# Mutating a nanobody against a bacterial DUF952 protein

The target, a bacterial DUF952 domain-containing protein: MFHIAQAARFEAAGRSGIYEPELYPLEGFIHCSFIEQVVPVANRLFKGQRNLVLLEFECAQLEAPVKLENLEGGEGLFPHLYGVLPVSAISTVHEFDCDTHGEFSLPAALSR

The starting nanobody: EVQLVESGGGLVQAGGSLRLSCVASGITYVNYQRAWYRQPPGNERDWVATIVYRFIFYADSVKGRFTVSRDNAKNTLYLQMNSLEPEDTATYYCWDNGSKIWGQGTLVTVSS

Backbone model:
């Protein structure tokens, strides 16, 4: 399971041990993605943005519930984490940059 | 098979320095989160430091005194410990989040 994060916000989470995206206090959950959803979400919502990283973690490492929901309309269900993301639950972090046209692709480690 | 082997522990006087090593085998992805933990005698295992991708985080109790580094060619994680205090006395463990594997630990004893 994955989450697209601002690098600076993830870096700040290292100090507290807990990652919260900017909208978490308002929404009460973290927007997550399965691997096949990452690029479509990135190109729809993050096109041209820099200083992003892709967080990778497993549901089994989380105490907070994950719900598959479609709260925004559109196609398919997305995993929503109803709680904060402990830094200790993150298995790895990937470089996540767009090209010169602002388009994203999967990191090489995930492209198989 | 994944293995982590710590070394470099020993007896040192307060104010002294030690460098711990954690050699990994069977891990091919260098961006997995790795961490140092320590377990003081008769106490719970405490987090010390984490490295994941390009980010390095430290517990407040060790900031400025401890430094994490790694050598990807040797698949080795280091913990440089300076200005050691008696409260740093513990068994130090290496952890890999990708494989969920702990090392066997290396004992550090800091005498006053």
């Amino acid at each position: 399971m994955f989450h697209i994060a601002q690098a600076a916000r993830f870096e700040a989470a290292g100090r507290s041990g807990i990652y919260e995206p900017e909208l978490y206090p308002l929404e009460g959950f973290i927007h997550c993605s399965f691997i096949e959803q990452v690029v479509p979400v990135a190109n729809r919502l993050f096109k041209g943005q820099r200083n992003l990283v892709l967080l990778e973690f497993e549901c089994a490492q989380l105490e907070a519930p994950v719900k598959l929901e479609n709260l925004e309309g559109g196609e398919g269900l997305f995993p929503h984490l109803y709680g904060v993301l402990p830094v200790s639950a993150i298995s790895t972090v990937h470089e996540f940059d767009c090209d010169t046209h602002g388009e994203f692709s999967l990191p090489a480690a995930l492209s198989r | 098979e994944v293995q982590l082997v710590e070394s470099g522990g020993g007896l040192v006087q307060a104010g002294g320095s030690l460098r711990l090593s954690c050699v990994a085998s069977g891990i091919t992805y260098v961006n997995y989160q790795r961490a140092w933990y320590r377990q003081p005698p008769g106490n719970e295992r405490d987090w010390v430091a984490t490295i994941v991708y390009r980010f390095i985080f430290y517990a407040d109790s060790v900031k400025g005194r401890f430094t994490v580094s790694r050598d990807n060619a040797k698949n080795t994680l280091y913990l440089q410990m300076n200005s050691l205090e008696p409260e740093d006395t513990a068994t130090y463990y290496c952890w890999d989040n990708g494989s969920k594997i702990w090392g066997q630990g290396t004992l550090v004893t800091v005498s006053s």

The site combined a target strand (Ser91 to Glu95), neighbouring Val53, and helical patches around Phe10, Gln61 and Val87. Numbering is sequential along each chain, without an antibody scheme. All structures and binding outcomes here were predictions, with no experimental measurements behind them. Each variant was built on and compared with the best design so far, called the template.

## CDR2 and the target strand

The first variant changed valine 52 to isoleucine, tyrosine 53 to leucine and lysine 100 to arginine. Val52 had packed against target Phe10, Thr92 and Val93, Tyr53 against target Val93 and Glu95, and Lys100 against target Gln61. Here the mutations raised predicted binding, and this became the template.

On the target, Ile52 additionally reached Ile90, Leu53 added His94, and Arg100 hydrogen-bonded to Gln61. Binder Arg54 also gained a salt bridge to target Glu95. Closer packing and better polar pairing probably helped, though no mutation was isolated.

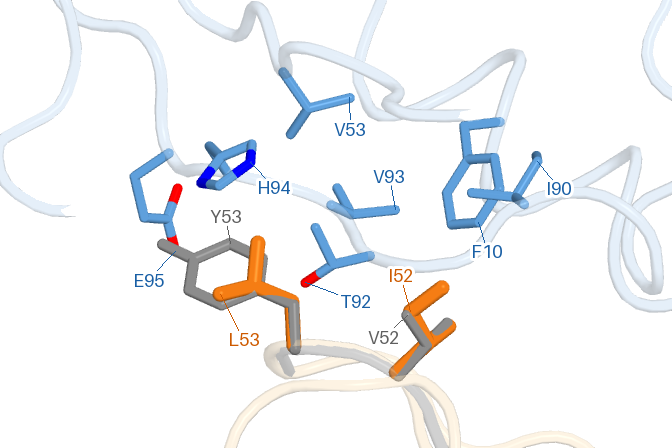
Valine 52 to isoleucine and tyrosine 53 to leucine near target Phe10 and Val93, with old side chains gray, new ones orange and target residues blue. Each close-up shows one of several predicted models, with close polar atoms joined by dashes; some don't hold up in repeat predictions, and the text doesn't count them.

## Positions 33 and 55 and their surroundings

Next came glutamine 33 to proline with phenylalanine 55 to tyrosine. Gln33 had hydrogen-bonded to the backbone of target Val87 and Ile90 and paired backbone to backbone with target Ser91. Phe55 had rested on target Phe10, Glu11 and Val53. The result was a far looser predicted binder than the template. No reliable pose emerged, perhaps because proline has neither a side-chain amide nor a backbone NH to donate hydrogen bonds.

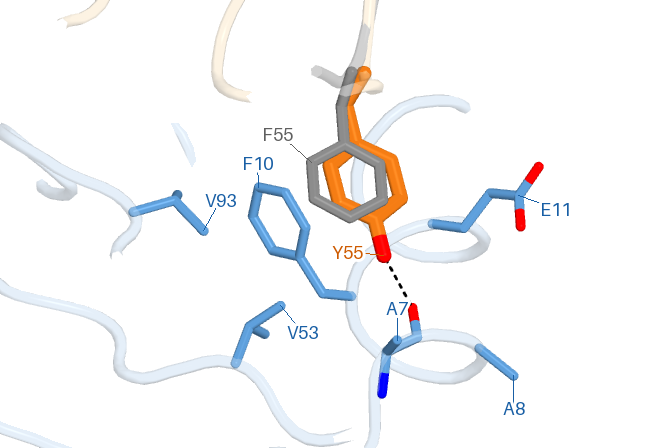
Phenylalanine 55 to tyrosine near target Phe10, Glu11 and Val53.

Tyrosine 29 to histidine was paired with phenylalanine 55 to serine. Tyr29 had lain against target Thr92 and Ala109, and Phe55 against the Phe10 patch. The modelled interaction suffered badly. Placement became uncertain, plausibly because small, polar serine could not cover that patch.

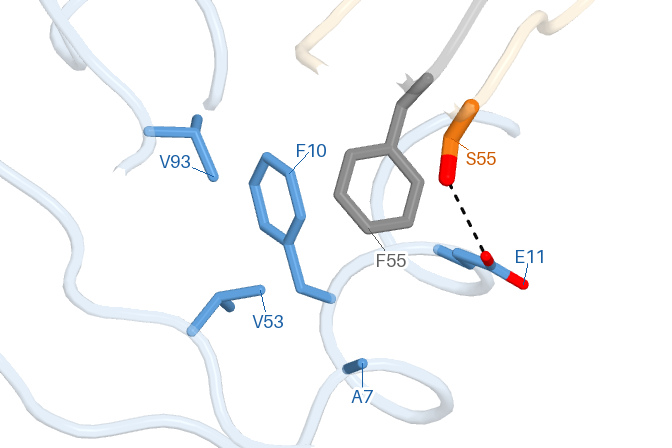
Phenylalanine 55 to serine near target Ala7, Phe10 and Val53.

Glutamine 33 to glutamate with phenylalanine 55 to tyrosine revisited the contacts with the target's backbone and Phe10. This form was predicted to grip much less tightly, and it had no dependable pose. Glutamate resembles glutamine in shape but cannot donate hydrogen bonds to backbone carbonyls, which may have mattered.

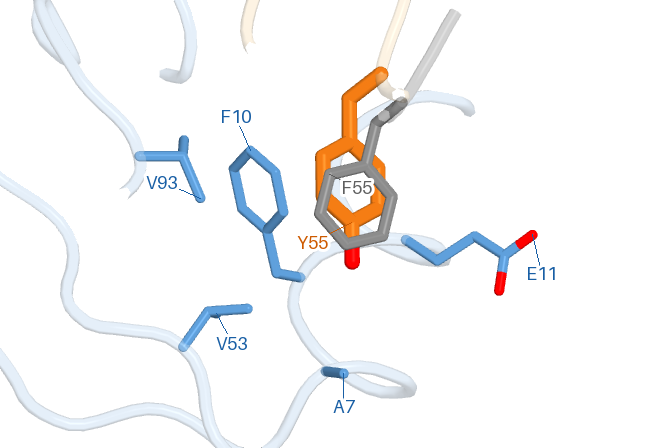
Phenylalanine 55 to tyrosine beside target Phe10, Glu11 and Val93.

Another variant combined glutamine 33 to phenylalanine, leucine 53 to asparagine and arginine 100 to lysine. The old residues had engaged the target's backbone near Ile90, its Val93 to Glu95 stretch and its Gln61, respectively. The computed outcome was a steep decline, with no trustworthy complex. Lys100 had been tolerated in the starting design, so losing the amide at 33 or the hydrophobic group at 53 seemed likelier causes.

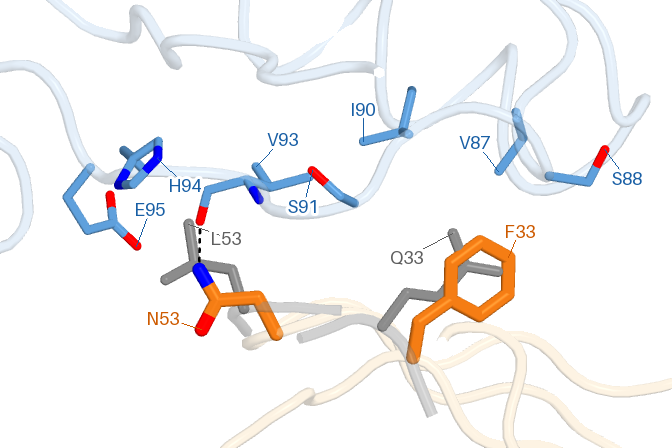
Glutamine 33 to phenylalanine and leucine 53 to asparagine near target Ile90, Ser91 and Val93.

## The Glu95 end and the Phe10 patch

Tyrosine 32 to asparagine, leucine 53 to valine and arginine 54 to proline came together. Tyr32 had grazed target Ser91 and Thr92, Leu53 had covered target Val93 to Glu95, and Arg54 had paired with that glutamate. The mutations greatly weakened predicted binding.

Asn32 hydrogen-bonded to target Thr92, but binder Val53 only brushed target Val93, and Pro54 made no lasting contact. One new bond apparently could not repay the lost packing and salt bridge.

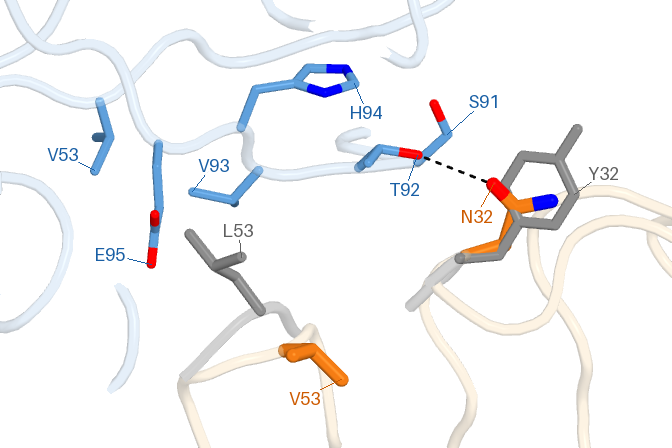
Leucine 53 to valine and tyrosine 32 to asparagine along target Ser91 to Glu95.

Phenylalanine 55 to tryptophan was tried with asparagine 97 to methionine. Phe55 had occupied the target's Phe10 patch, while Asn97 had touched target Ser91 and bonded to the Ser88 backbone. Here predicted binding dropped.

Trp55 added target Ala7 and a hydrogen bond to Glu11, but Met97 made only glancing contacts. The pose shifted, and binder Tyr29 and Asn31 lost their contacts with target Thr92. The bulkier residues may have nudged the nanobody out of place.

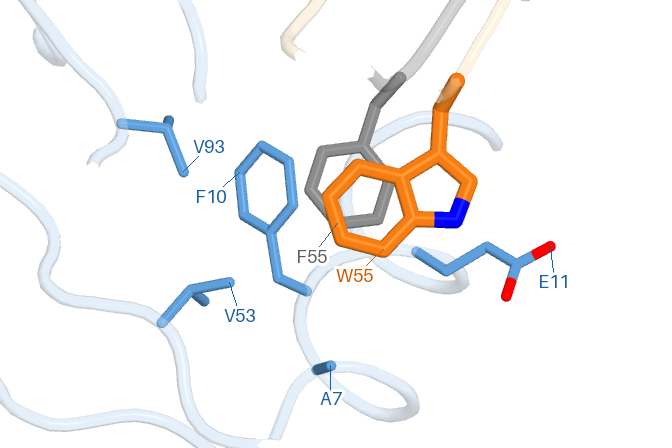
Phenylalanine 55 to tryptophan near target Ala7, Phe10 and Glu11.

Asparagine 31 to histidine, tyrosine 32 to arginine and phenylalanine 55 to tyrosine followed. Asn31 had made a backbone hydrogen bond with target Thr92, Tyr32 had been peripheral, and Phe55 had contacted target Phe10, Glu11 and Val53. This was a looser predicted binder than the template.

His31 lost steady contact, Arg32 stayed peripheral, and Tyr55 no longer packed on target Val53. Since Tyr55 allowed a pose here, position 33 probably contributed to the larger losses in the earlier Tyr55 variants.

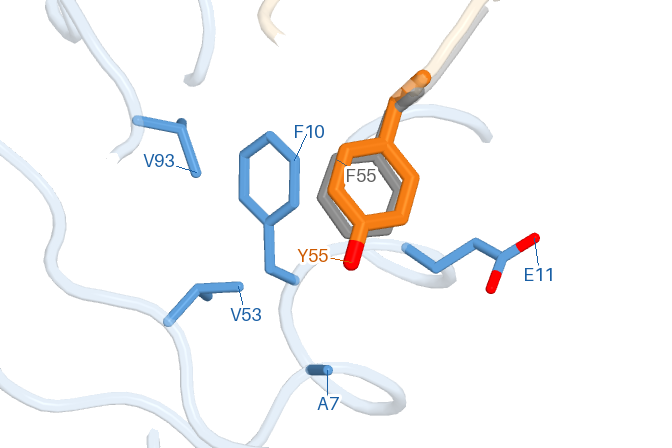
Phenylalanine 55 to tyrosine beside target Phe10, Glu11 and Val53.

The next variant carried isoleucine 52 to proline, phenylalanine 55 to lysine and asparagine 97 to aspartate. Ile52 and Phe55 had shared target Phe10, and Asn97 had bonded to target Ser88. The predicted interaction suffered severely.

The nanobody docked differently, with Pro52 skimming target Leu62 and Glu63, Asp97 on target Cys59, and Lys55 lacking a stable partner. Removing two hydrophobic anchors likely undid the original arrangement.

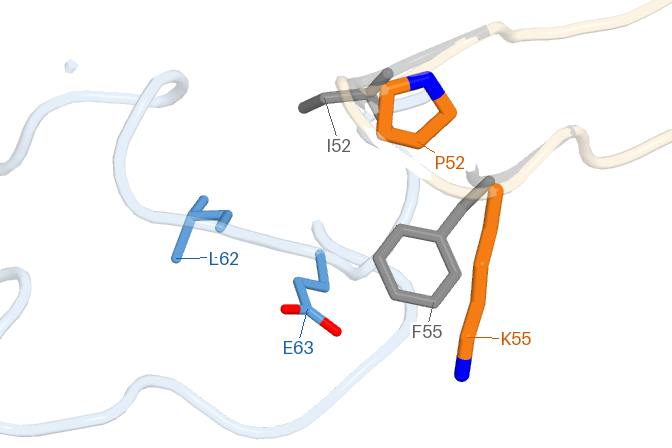
Isoleucine 52 to proline and phenylalanine 55 to lysine, with the binders superposed near target Leu62 and Glu63.

## CDR3 and the Ser88 to Ser91 stretch

Leucine 53 to tyrosine, asparagine 97 to isoleucine and arginine 100 to leucine replaced residues contacting target Val93, Ser88 and Gln61, respectively. This form was expected to grip far less tightly, and its pose was unresolved. Tyr53 had been accommodated originally, which pointed toward the two hydrophobic mutations facing polar partners.

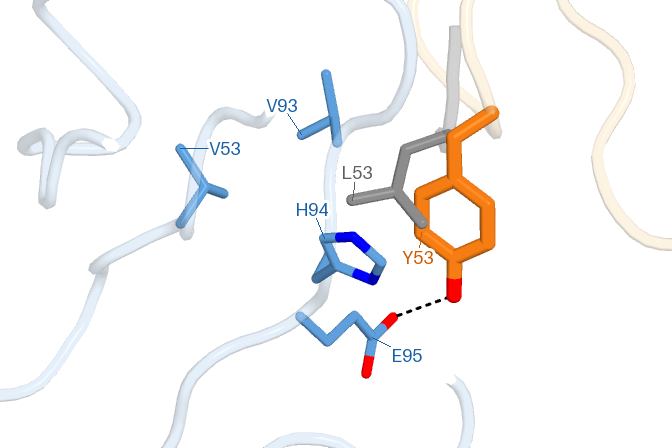
Leucine 53 to tyrosine near target Val93, His94 and Glu95.

Tyrosine 32 to glutamate, glutamine 33 to asparagine and asparagine 97 to glycine were made together. Tyr32 had skimmed the target strand, Gln33 had bonded to the target backbone, and Asn97 to target Ser88. The computed outcome was an improvement, and all three mutations entered the template.

Asn33 kept the hydrogen bonds to target Val87, Ile90 and Ser91, while Glu32 and Gly97 hardly touched the target. Binder Asn31 traded its Thr92 bond for backbone pairing with target Val93, binder Trp95 packed on target Ser88, and Tyr29 disengaged. Smaller side chains may have let the backbones settle together.

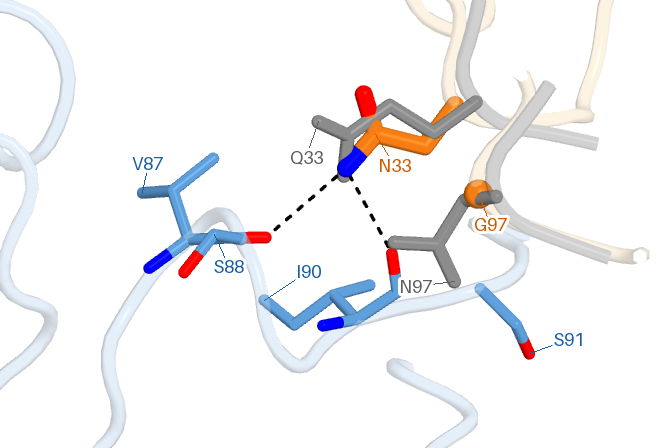
Glutamine 33 to asparagine and asparagine 97 to glycine near target Val87, Ser88, Ile90 and Ser91.

Phenylalanine 55 to leucine came with glycine 98 to glutamate. Phe55 had covered the target's Phe10 patch, and Gly98 had brushed target Ser91. The pair sharply weakened predicted binding, leaving no convincing pose. Either the missing ring or a long, charged side chain beside the strand could have been responsible.

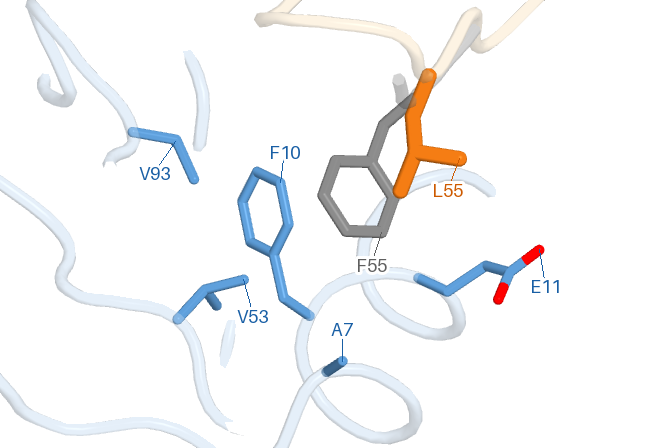
Phenylalanine 55 to leucine, superposed near target Phe10, Glu11 and Val53.

## The flanks of CDR1 and CDR2

Arginine 54 to glutamate was combined with tyrosine 58 to arginine. Arg54 had formed the salt bridge with target Glu95, whereas Tyr58 had no regular contact. Here predicted binding fell steeply.

Glu54 found no partner, and Arg58 only grazed target Gly14. Binder Leu53 lost target Glu95, and Trp95 and Arg100 lost target Ser88. Repulsion between the glutamates was a likely contributor.

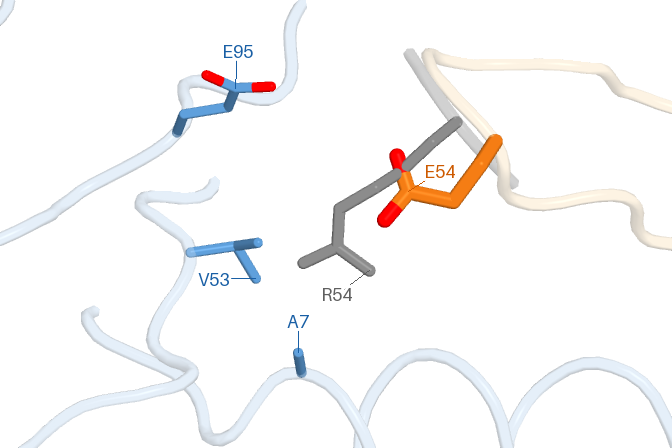
Arginine 54 to glutamate near target Glu95.

Threonine 28 to isoleucine, glutamate 32 to glutamine and isoleucine 52 to valine came next. Of the old residues, only Ile52 had packed substantially, on target Phe10, Thr92 and Val93. The variant was predicted to bind about as tightly as the template, which was retained. Val52 kept target Phe10 and Val93 while the other two remained marginal, suggesting that either branched residue suited position 52.

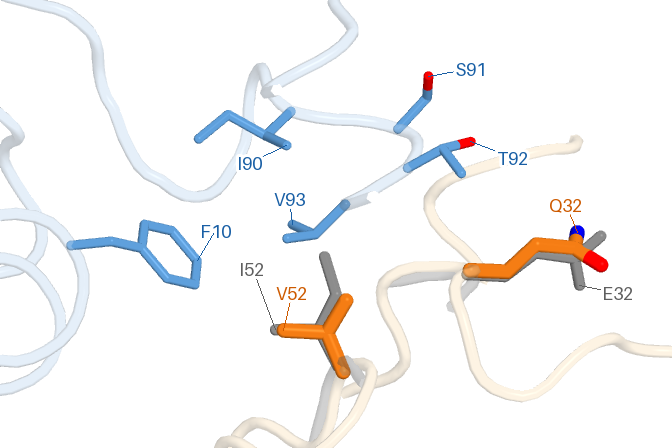
Isoleucine 52 to valine and glutamate 32 to glutamine near target Phe10, Ser91 and Val93.

Another variant had asparagine 31 to glutamine, phenylalanine 57 to threonine and arginine 100 to glutamate. Asn31 had contacted target Thr92 and Val93, Phe57 target Phe10, Glu11 and Gly14, and Arg100 target Gln61 and Ser88. The modelled interaction suffered heavily. With three contact regions disturbed and no credible pose, the cause could not be separated out.

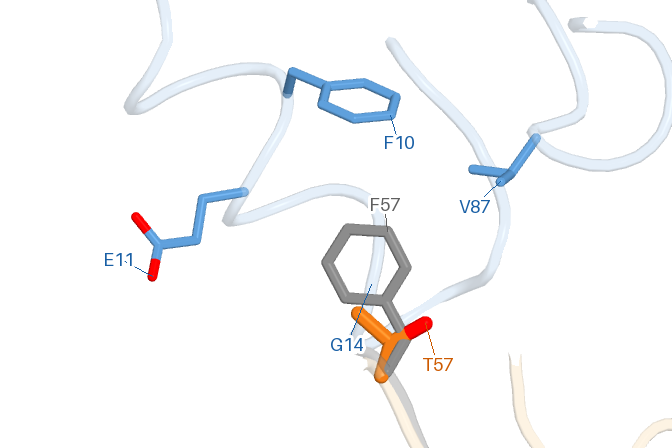
Phenylalanine 57 to threonine, superposed near target Phe10, Glu11 and Gly14.

Asparagine 33 to methionine, phenylalanine 55 to leucine and phenylalanine 57 to tyrosine altered the residue bonded to the target's Val87 and Ile90 backbone and both rings on its Phe10 helix. This form was predicted to grip much less tightly and could not be placed reliably. Methionine lacks the amide, and the lost ring at 55 may have compounded that.

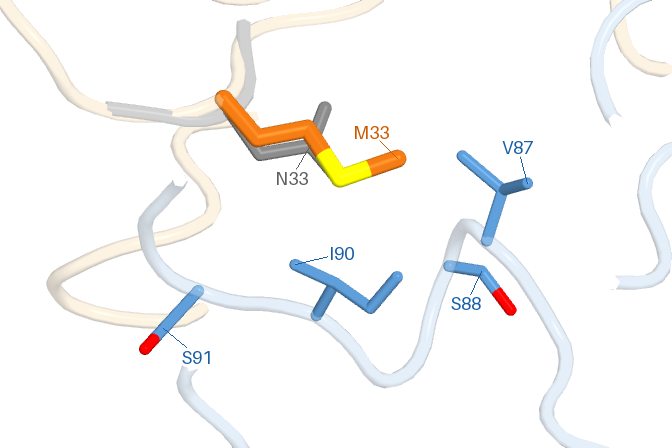
Asparagine 33 to methionine, superposed near target Val87, Ile90 and Ser91.

## Around target Ser91

Tyrosine 29 to serine was paired with glycine 98 to alanine. Tyr29 no longer had a consistent contact, and Gly98 had only brushed target Ser91. The predicted outcome was an improvement, giving a new template.

Ala98 packed on target Ser91, while Ser29 stayed clear. Binder Asn31 left target Thr92 but gained another bond to the Val93 backbone and packing on His94. The methyl group plausibly filled a small gap, although Ser29 may also have helped.

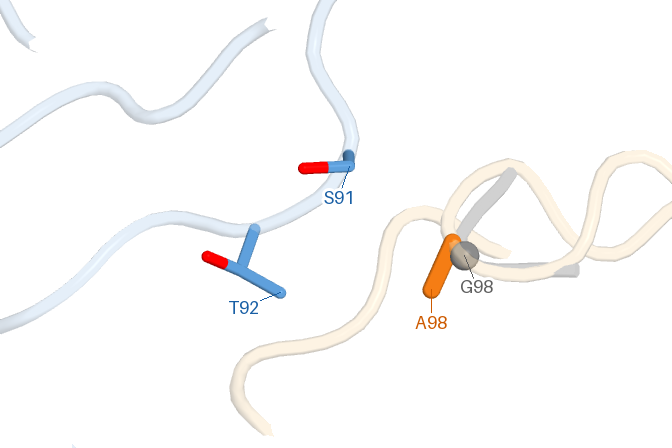
Glycine 98 to alanine near target Ser91 and Thr92.

Asparagine 31 to tyrosine, tryptophan 95 to asparagine and alanine 98 to tyrosine were then combined. Asn31 had bonded to target Val93 and His94, Trp95 had rested on target Ser88, and Ala98 on target Ser91. These mutations greatly weakened predicted binding, and no firm pose remained. The tyrosines may have crowded the strand just as the tryptophan packing was removed.

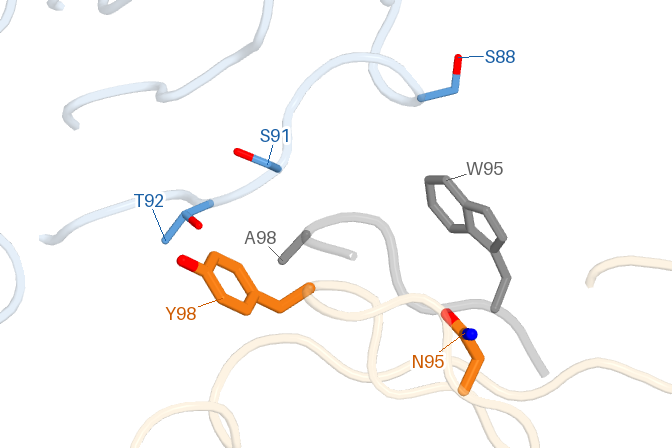
Alanine 98 to tyrosine and tryptophan 95 to asparagine near target Ser88, Ser91 and Thr92.

## What this target wants

The best design carried Ser29, Glu32, Asn33, Ile52, Leu53, Gly97, Ala98 and Arg100. Its modelled interface was confident, and its predicted binding was far better than the start's.

Its sequence: EVQLVESGGGLVQAGGSLRLSCVASGITSVNENRAWYRQPPGNERDWVATIILRFIFYADSVKGRFTVSRDNAKNTLYLQMNSLEPEDTATYYCWDGASRIWGQGTLVTVSS

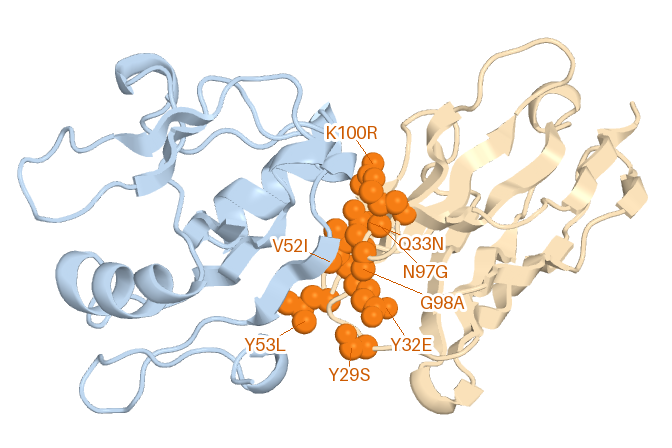
The final complex, with the target pale blue, the binder pale orange and the mutated side chains as orange spheres.

The predictions favored close backbone pairing with the target strand, supported by binder Asn31 at target Val93 and His94, and by an amide at 33 reaching the target's Val87 and Ile90 backbone. They favored isoleucine or valine at 52 and leucine at 53 over target Val93, with phenylalanines at 55 and 57 on the Phe10 helix. Arg54 suited target Glu95, Arg100 suited target Gln61, and Trp95 covered target Ser88, with small residues at 97 and 98.

Variants fared worse in the predictions when they lost the amide at 33, replaced Phe55, removed the positive charge at 54, or put large side chains at 97 or 98. Because mutations always came in groups, each preference remained an inference.